Researcher: The target is a CoA-binding protein from Bacteroidota, possibly just one domain of it, and the binder is a 67-residue minibinder.

Target sequence: MKTLVIGATTNKERYAYRAINSLIDKSHQVVAIGVKPGMALDVEIETEKIPFKSVDTVTLYVNPTIQKEYYDYVVSLKPRRVIFNPGTENPEFVQLLEQNGIDSEIACTLVLLATNQY

Starting binder: SKKDEIRRAFKRLAKKRGNIRDVYRLLHKYAREIFADDDGGSSAEDLELLDFILELAKEIVEELEQQ

The predicted pose of the binder on its target:
Amino acid sequence: MKTLVIGATTNKERYAYRAINSLIDKSHQVVAIGVKPGMALDVEIETEKIPFKSVDTVTLYVNPTIQKEYYDYVVSLKPRRVIFNPGTENPEFVQLLEQNGIDSEIACTLVLLATNQY
Amino acid sequence: SKKDEIRRAFKRLAKKRGNIRDVYRLLHKYAREIFADDDGGSSAEDLELLDFILELAKEIVEELEQQ
């Protein structure tokens, strides 16, 4: 399944970097958007809203203020679900996703992957 | 220690023959606590604790699935 990580980083100490590593270890395809360009493992971090195709899951590592810039973009990707990691919870975005038939999940992506619930 | 607290919580869950959903609830509880206590500083210690929690949870889930 293809996963878009919003808030990707090259910093190995960040949860988003750990999530990219775990997704690859579990044989998921990963695409990434972040503030600065670079590589997280073998994934190129894009700094623009690329119209990625066939995105199944969007996992958020950006706060609700930053998420406002992504509302229309994420909805346009038509993913099956969007995951709100701890610290990213956003009731406004959850409501928008629901109105567009997109599932929302408030969970830690790393926990889901470790427990085969992804 | 925090690790000891967490280990005891999962052991109590396994002793009560809790289901996998209870394991997920406990995992997310501790994950949220780790993030809540870290105001944006270095998370090296938080990442180590998260690794500990994930390893312990895998063991408990495997034990419950074999019952």

What does the site look like?

Modeller: It combines helical surface around target Tyr15 and Val111, strand residues such as Ile106, and loops including the one bearing Pro86. All structures and binding changes here are computed, not measured, and each outcome reflects how a structure prediction rates the variant's interface. We compare every variant with the parent sequence, meaning the best design so far.

Researcher: Take Y24Q, in the binder's second helix. What does Tyr24 touch?

Modeller: The starting design has no reliable placement on the target, so no contacts can be assigned. Predicted affinity is about the same after the change. Gln24 lies against target Gln117, but that brings no clear benefit, and the parent sequence stays.

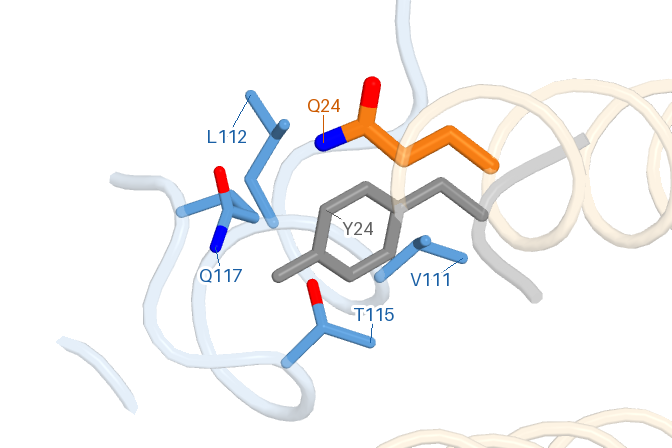
Y24Q near target Val111, Leu112, Thr115 and Gln117, with the old side chain gray, the new one orange and target residues blue. Each close-up shows one of several predicted models, with close polar atoms joined by dashes; a bond that most other predictions lack is treated as absent in the text.

Researcher: What about H28Y, a turn along that helix, where the histidine likewise has no assignable contacts?

Modeller: Predicted affinity increases greatly. Tyr28 rests against target Asn85, Pro86, Glu89, Ile106, Ala107 and Cys108, and hydrogen-bonds to Glu89. The larger ring probably anchors the helix by spanning loop and strand. This variant becomes the parent sequence.

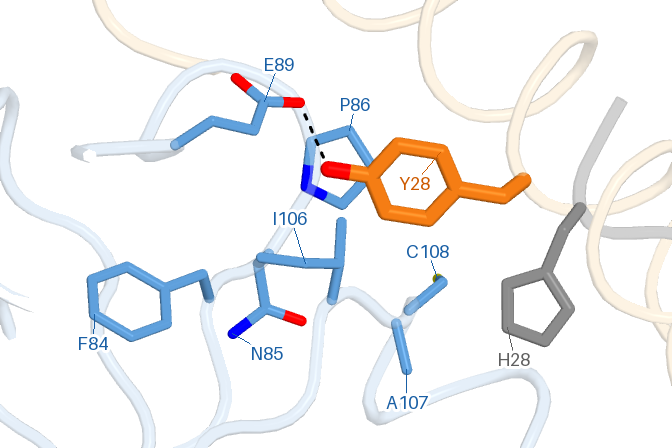
H28Y with target Asn85, Pro86, Glu89, Ile106, Ala107 and Cys108.

Researcher: How does R32K + D51Q fare?

Modeller: Binder Arg32 contacts target Pro86 and forms a salt bridge with Glu89, while Asp51, in the third helix, pairs with target Arg18. The calculation strongly disfavors the variant and finds no dependable binding arrangement. Lysine keeps its position's charge and glutamine does not, so I suspect the Arg18 pairing, though neither change is isolated.

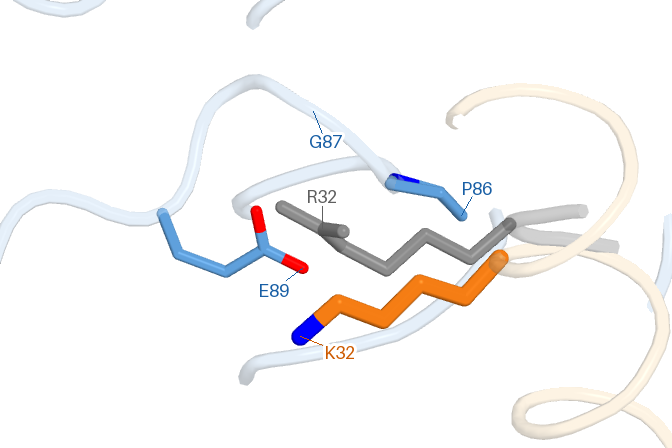
R32K beside target Pro86, Gly87 and Glu89.

Researcher: And D51N + V61Q? That involves the same Arg18 partner, plus a valine farther along the third helix.

Modeller: Binder Val61 sits against target Thr115. Predicted affinity decreases sharply, again without a reliable pose. Both variants that neutralize Asp51 fare badly, which suggests its charge matters, but each carries another change that could be responsible.

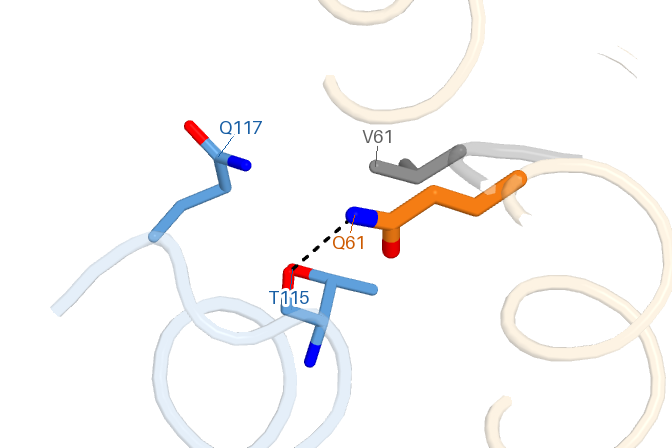
V61Q near target Thr115 and Gln117.

Researcher: What does K58M do?

Modeller: Binder Lys58 leans on target Ala114. Methionine is heavily disfavored by the calculation, and the binder's placement becomes uncertain. It could plausibly make a similar nonpolar contact, so packing doesn't explain the result. The lysine's charge or its preference for solvent may matter.

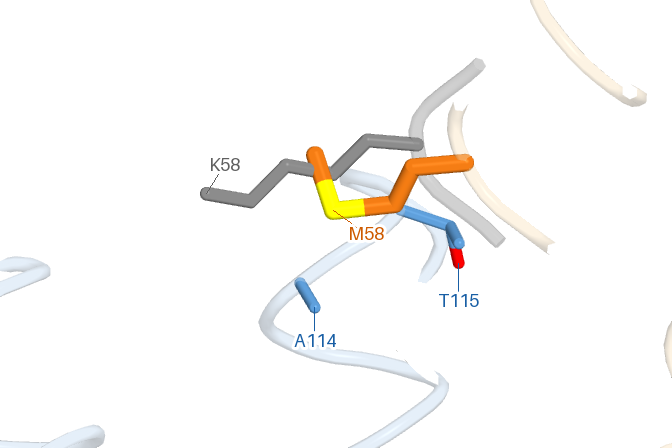
K58M beside target Ala114 and Thr115.

Researcher: Consider Y28L + L54V. Tyr28 spans the target's Pro86 loop and Ile106 strand, but what about Leu54?

Modeller: It nestles against target Leu110, Val111 and Ala114. There is a large decrease in predicted affinity, with no trustworthy pose. Both replacements are smaller, so either could leave a packed surface underfilled, and valine is also less suited to a helix.

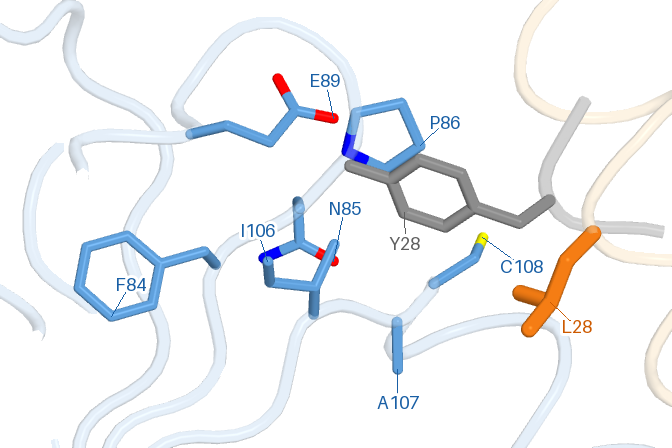
Y28L with target Asn85, Pro86, Glu89, Ile106, Ala107 and Cys108.

Researcher: What happens with A57G, in the third helix?

Modeller: Binder Ala57 only grazes target Val111 and Thr115. Predicted affinity decreases with glycine, which still brushes Thr115. Elsewhere, binder Tyr28, Leu50 and Lys58 lose contact with target Asn85, Leu110 and Ala114, respectively. Glycine's flexibility may unsettle the helix and shift its neighbors.

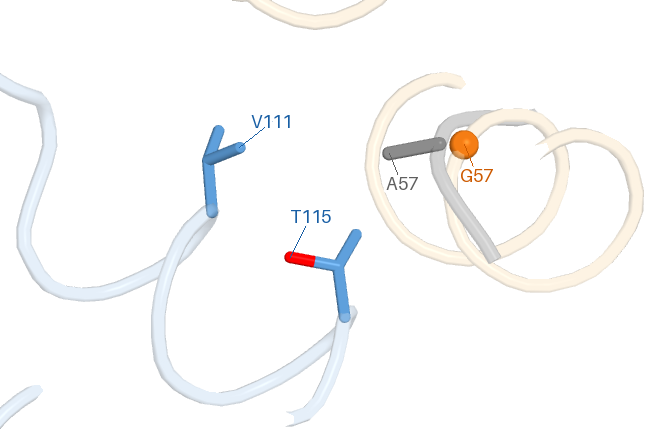
A57G near target Val111 and Thr115.

Researcher: How about A31L + L54K, one change in each of those helices?

Modeller: Binder Ala31 touches target Cys108, and Leu54 covers the Leu110, Val111 and Ala114 patch. The calculation disfavors this pair. Leu31 adds target Pro86, but Lys54 loses Leu110, and binder Tyr28 slips from Asn85 and Cys108, despite new contacts at the edges. A charge on that nonpolar patch may be costly, or leucine may crowd Tyr28.

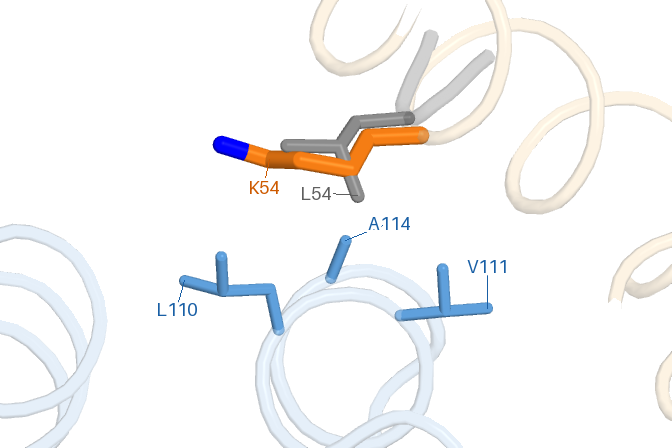
L54K against target Leu110, Val111 and Ala114.

Researcher: What does the calculation make of Y24L?

Modeller: In the parent sequence, Tyr24 lies across target Val111, Leu112, Thr115 and Gln117 and hydrogen-bonds to Thr115. Predicted affinity is essentially unchanged. Leu24 retains Leu112 and Gln117, so the ring and its hydrogen bond seem dispensable here when a nonpolar side chain takes over. The parent sequence keeps tyrosine.

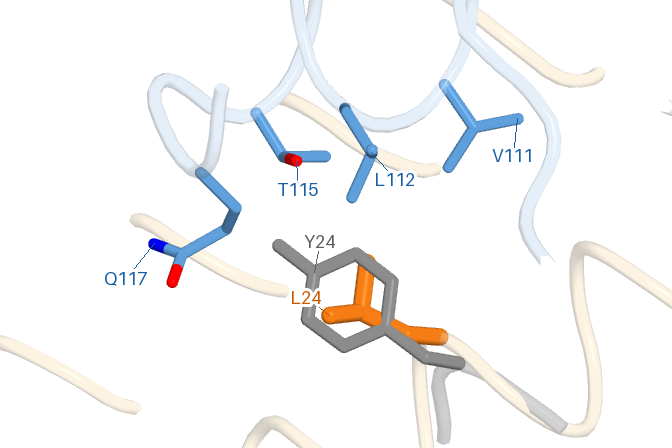
Y24L with target Val111, Leu112, Thr115 and Gln117.

Researcher: And A31V, at the alanine that touches target Cys108?

Modeller: The calculation strongly favors it, and it joins H28Y in the parent sequence. Val31 reaches target Pro86 while keeping Cys108, probably filling a small nonpolar gap. Leucine reaches the same residues in its disfavored variant, so either valine fits better or L54K masks leucine's benefit.

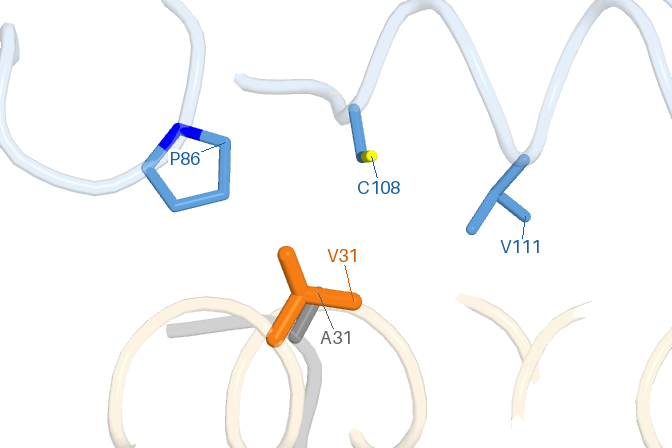
A31V near target Pro86, Cys108 and Val111.

Researcher: What comes of F35V + A57Y?

Modeller: Binder Phe35 contacts target Tyr15 and Pro86, and Ala57 skims Val111 and Thr115. Predicted affinity decreases steeply. Val35 keeps both partners and Tyr57 presses on Thr115, but hydrogen bonds from binder Tyr24 to Thr115 and from Tyr28 to the target's Phe84 backbone disappear. New backbone bonds form in the binder's loop. This looks like a shifted binder, perhaps pushed by the bulk at 57, though Val35 may contribute.

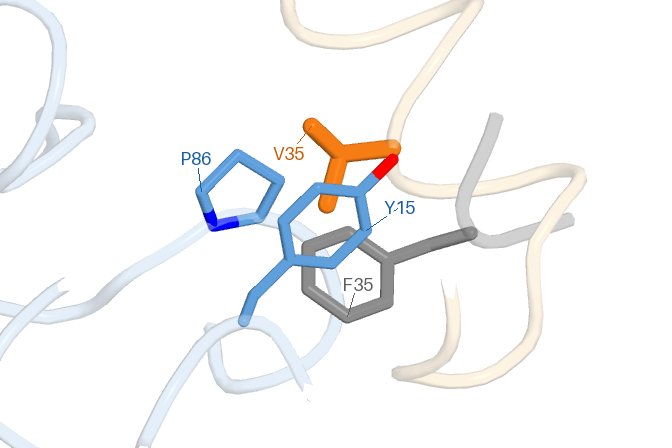
F35V beside target Tyr15 and Pro86.

Researcher: Take Y28F + R32G. What do those residues contact at this stage?

Modeller: Besides its packing, binder Tyr28 hydrogen-bonds to target Glu89 and the backbone of Phe84 and Asn85. Arg32 has Pro86 and the Glu89 salt bridge. The calculation shows no real preference, so the parent sequence stands. Phe28 preserves the packing without those hydrogen bonds, and Gly32 hardly reaches Pro86. The ring therefore seems more important than the polar links, unless the changes offset each other.

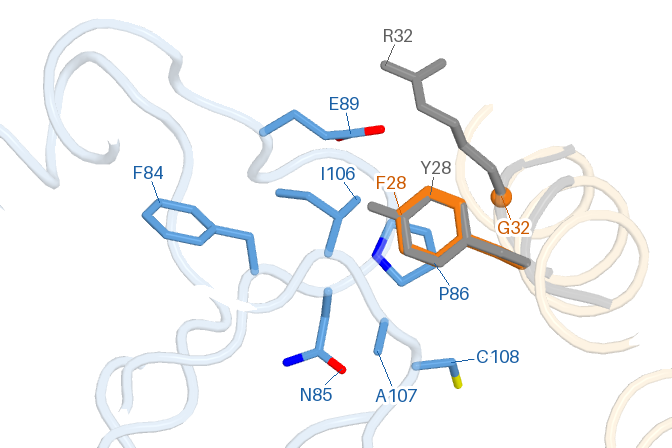
Y28F + R32G with target Phe84, Asn85, Pro86, Glu89, Ile106, Ala107 and Cys108.

Researcher: What about L54F + K58F, where both binder residues touch target Ala114 and Leu54 also meets Leu110 and Val111?

Modeller: This pair is strongly disfavored by the calculation, with no convincing placement. The rings may be too bulky against the target helix. Since K58M is disfavored by itself, losing the lysine could also account for it.

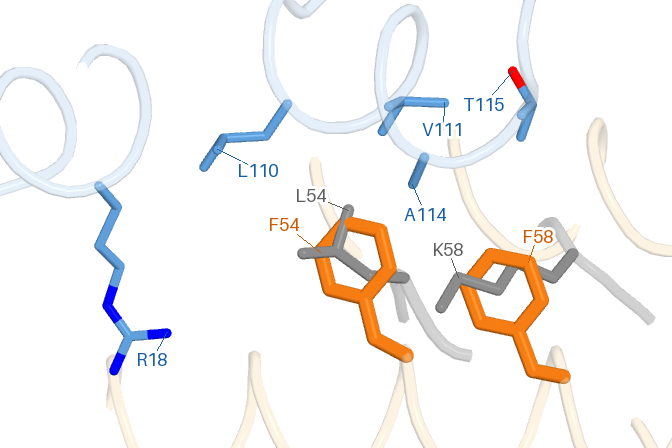
L54F + K58F near target Arg18, Leu110, Val111, Ala114 and Thr115.

Researcher: And Y28T, at the tyrosine lying between target Pro86 and Ile106?

Modeller: Predicted affinity decreases by a wide margin, and the pose is no longer reliable. Threonine has a hydroxyl but is probably too short to span that surface. Taken with the histidine, leucine and phenylalanine variants, this points to a six-membered aromatic ring.

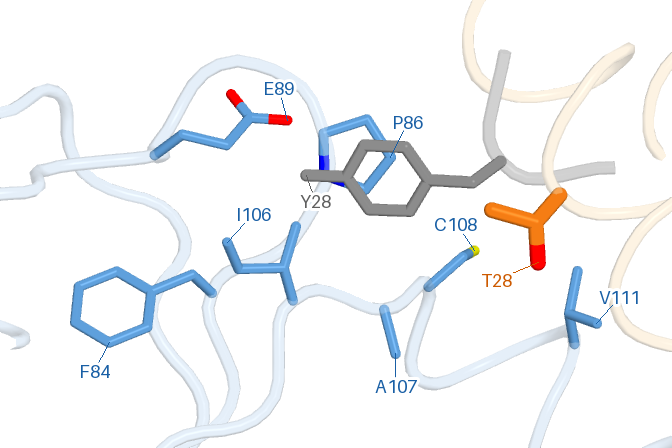
Y28T with target Phe84, Pro86, Glu89, Ile106, Ala107 and Cys108.

Researcher: How does Y24Q + L27M compare?

Modeller: Binder Tyr24 contacts target Val111, Thr115 and Gln117, and Leu27 also rests on Val111. The result is a large decrease in predicted affinity. Gln24 keeps Gln117 and the Thr115 hydrogen bond but loses Val111, which Met27 still touches. Binder Tyr28 also loses its bond to the Phe84 backbone. Poorer nonpolar packing is a possible cause. Y24Q alone is neutral only in the unsettled starting design, so it doesn't tell us which change matters here.

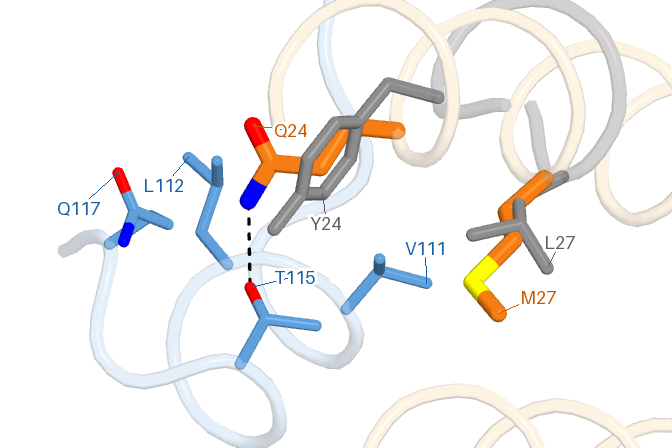
Y24Q + L27M near target Val111, Leu112, Thr115 and Gln117.

Researcher: What is the effect of L50R, in the third helix?

Modeller: Binder Leu50 lies against target Tyr15 and Arg18. Arginine is heavily disfavored by the calculation, leaving no dependable pose. It probably spoils nonpolar packing while placing a positive charge beside the target's own arginine.

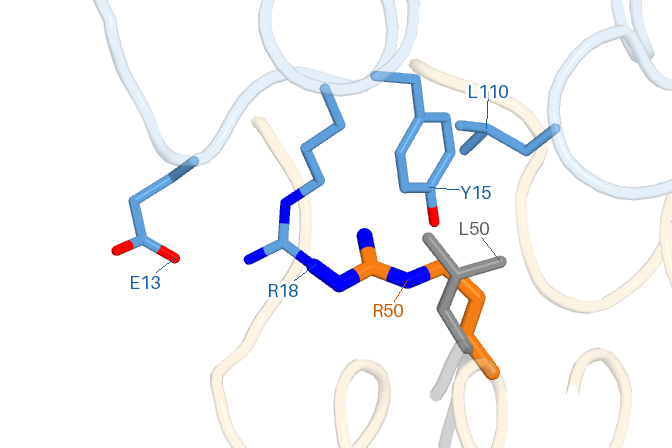
L50R with target Glu13, Tyr15, Arg18 and Leu110.

Researcher: Consider R32K + F35Q. Binder Arg32 meets target Pro86 and Glu89, and Phe35 meets Tyr15 and Pro86.

Modeller: Predicted affinity increases, and both changes enter the parent sequence. Lys32 retains Pro86 and the salt bridge. Gln35 keeps both contacts and adds a hydrogen bond to the Pro86 backbone, while binder Val31 gains target Tyr15. An amide may suit the loop's exposed backbone, but neither change can be credited alone. Lysine's acceptability here also casts more suspicion on D51Q in the earlier pair.

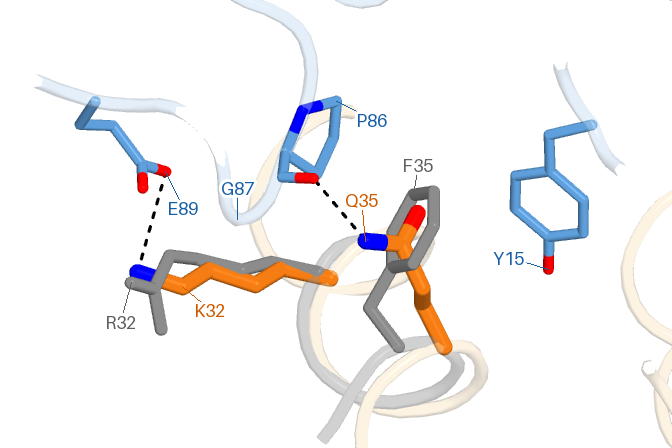
R32K + F35Q beside target Tyr15, Pro86, Gly87 and Glu89.

Researcher: What about Y24H + I34L, both in the second helix?

Modeller: Binder Tyr24 covers target Val111, Leu112, Thr115 and Gln117, whereas Ile34 just brushes Tyr15. Predicted affinity decreases greatly. His24 keeps Gln117 and the Thr115 hydrogen bond but loses Val111 and Leu112, and Leu34 remains marginal. With leucine tolerated at 24, nonpolar character may matter more than hydrogen bonding there, although I34L could disturb the binder's own packing.

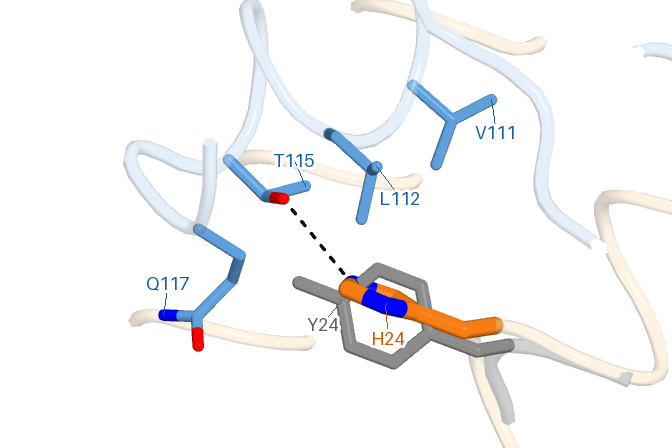
Y24H with target Val111, Leu112, Thr115 and Gln117.

Researcher: And K32Y, at the lysine that touches target Pro86 and pairs with Glu89?

Modeller: The calculation strongly disfavors it. Tyr32 contacts Pro86 and Gly87 without the salt bridge, and binder Tyr28 loses target Cys108. Because the glycine variant tolerates losing that bridge, a bulky ring disturbing the fit is the likelier explanation.

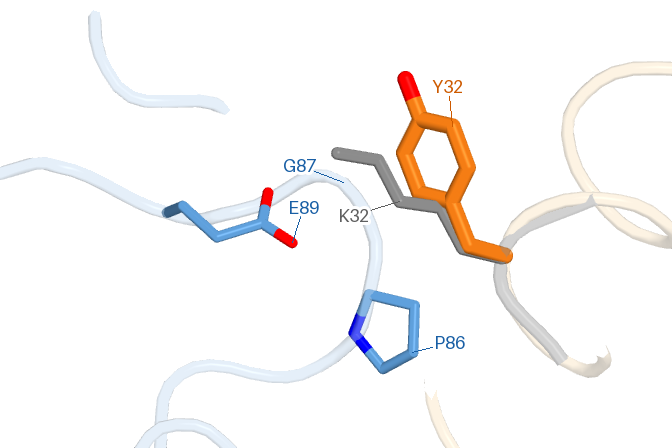
K32Y beside target Pro86, Gly87 and Glu89.

Researcher: Which design is best overall?

Modeller: The one carrying H28Y + A31V + R32K + F35Q. Its predicted affinity is far above the starting design's, and its interface is modelled with confidence.

Final binder: SKKDEIRRAFKRLAKKRGNIRDVYRLLYKYVKEIQADDDGGSSAEDLELLDFILELAKEIVEELEQQ

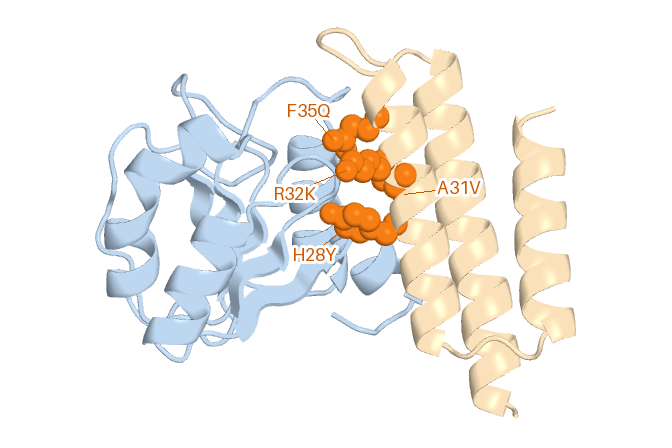
The final complex, with the target pale blue, the binder pale orange and side chains that differ from the start as orange spheres.

Researcher: So what does this target want from a binder?

Modeller: On the binder's second helix, the predictions favor tyrosine or probably phenylalanine at 28, spanning the target's Pro86 loop and Ile106 strand, with a compact valine at 31 against Pro86 and Cys108. Lys32 and Gln35 are favored together, pairing with target Glu89 and the Pro86 backbone. Position 24 accepts tyrosine or leucine near target Leu112, with Leu27 alongside on Val111.

On the third helix, they favor keeping Leu50 against target Tyr15 and Arg18, a small alanine at 57, and Lys58 by Ala114. Leu54 on the nonpolar patch, Asp51 opposite Arg18 and Val61 against Thr115 also look worth keeping, though that evidence comes only from paired changes.

They disfavor a short side chain at 28, a bulky ring at 32, arginine at 50, glycine at 57 and methionine at 58, and less certainly polar residues at 24 or a ring at 57. Overall, the predictions favor well-fitted nonpolar packing, with polar groups placed where the target offers a partner.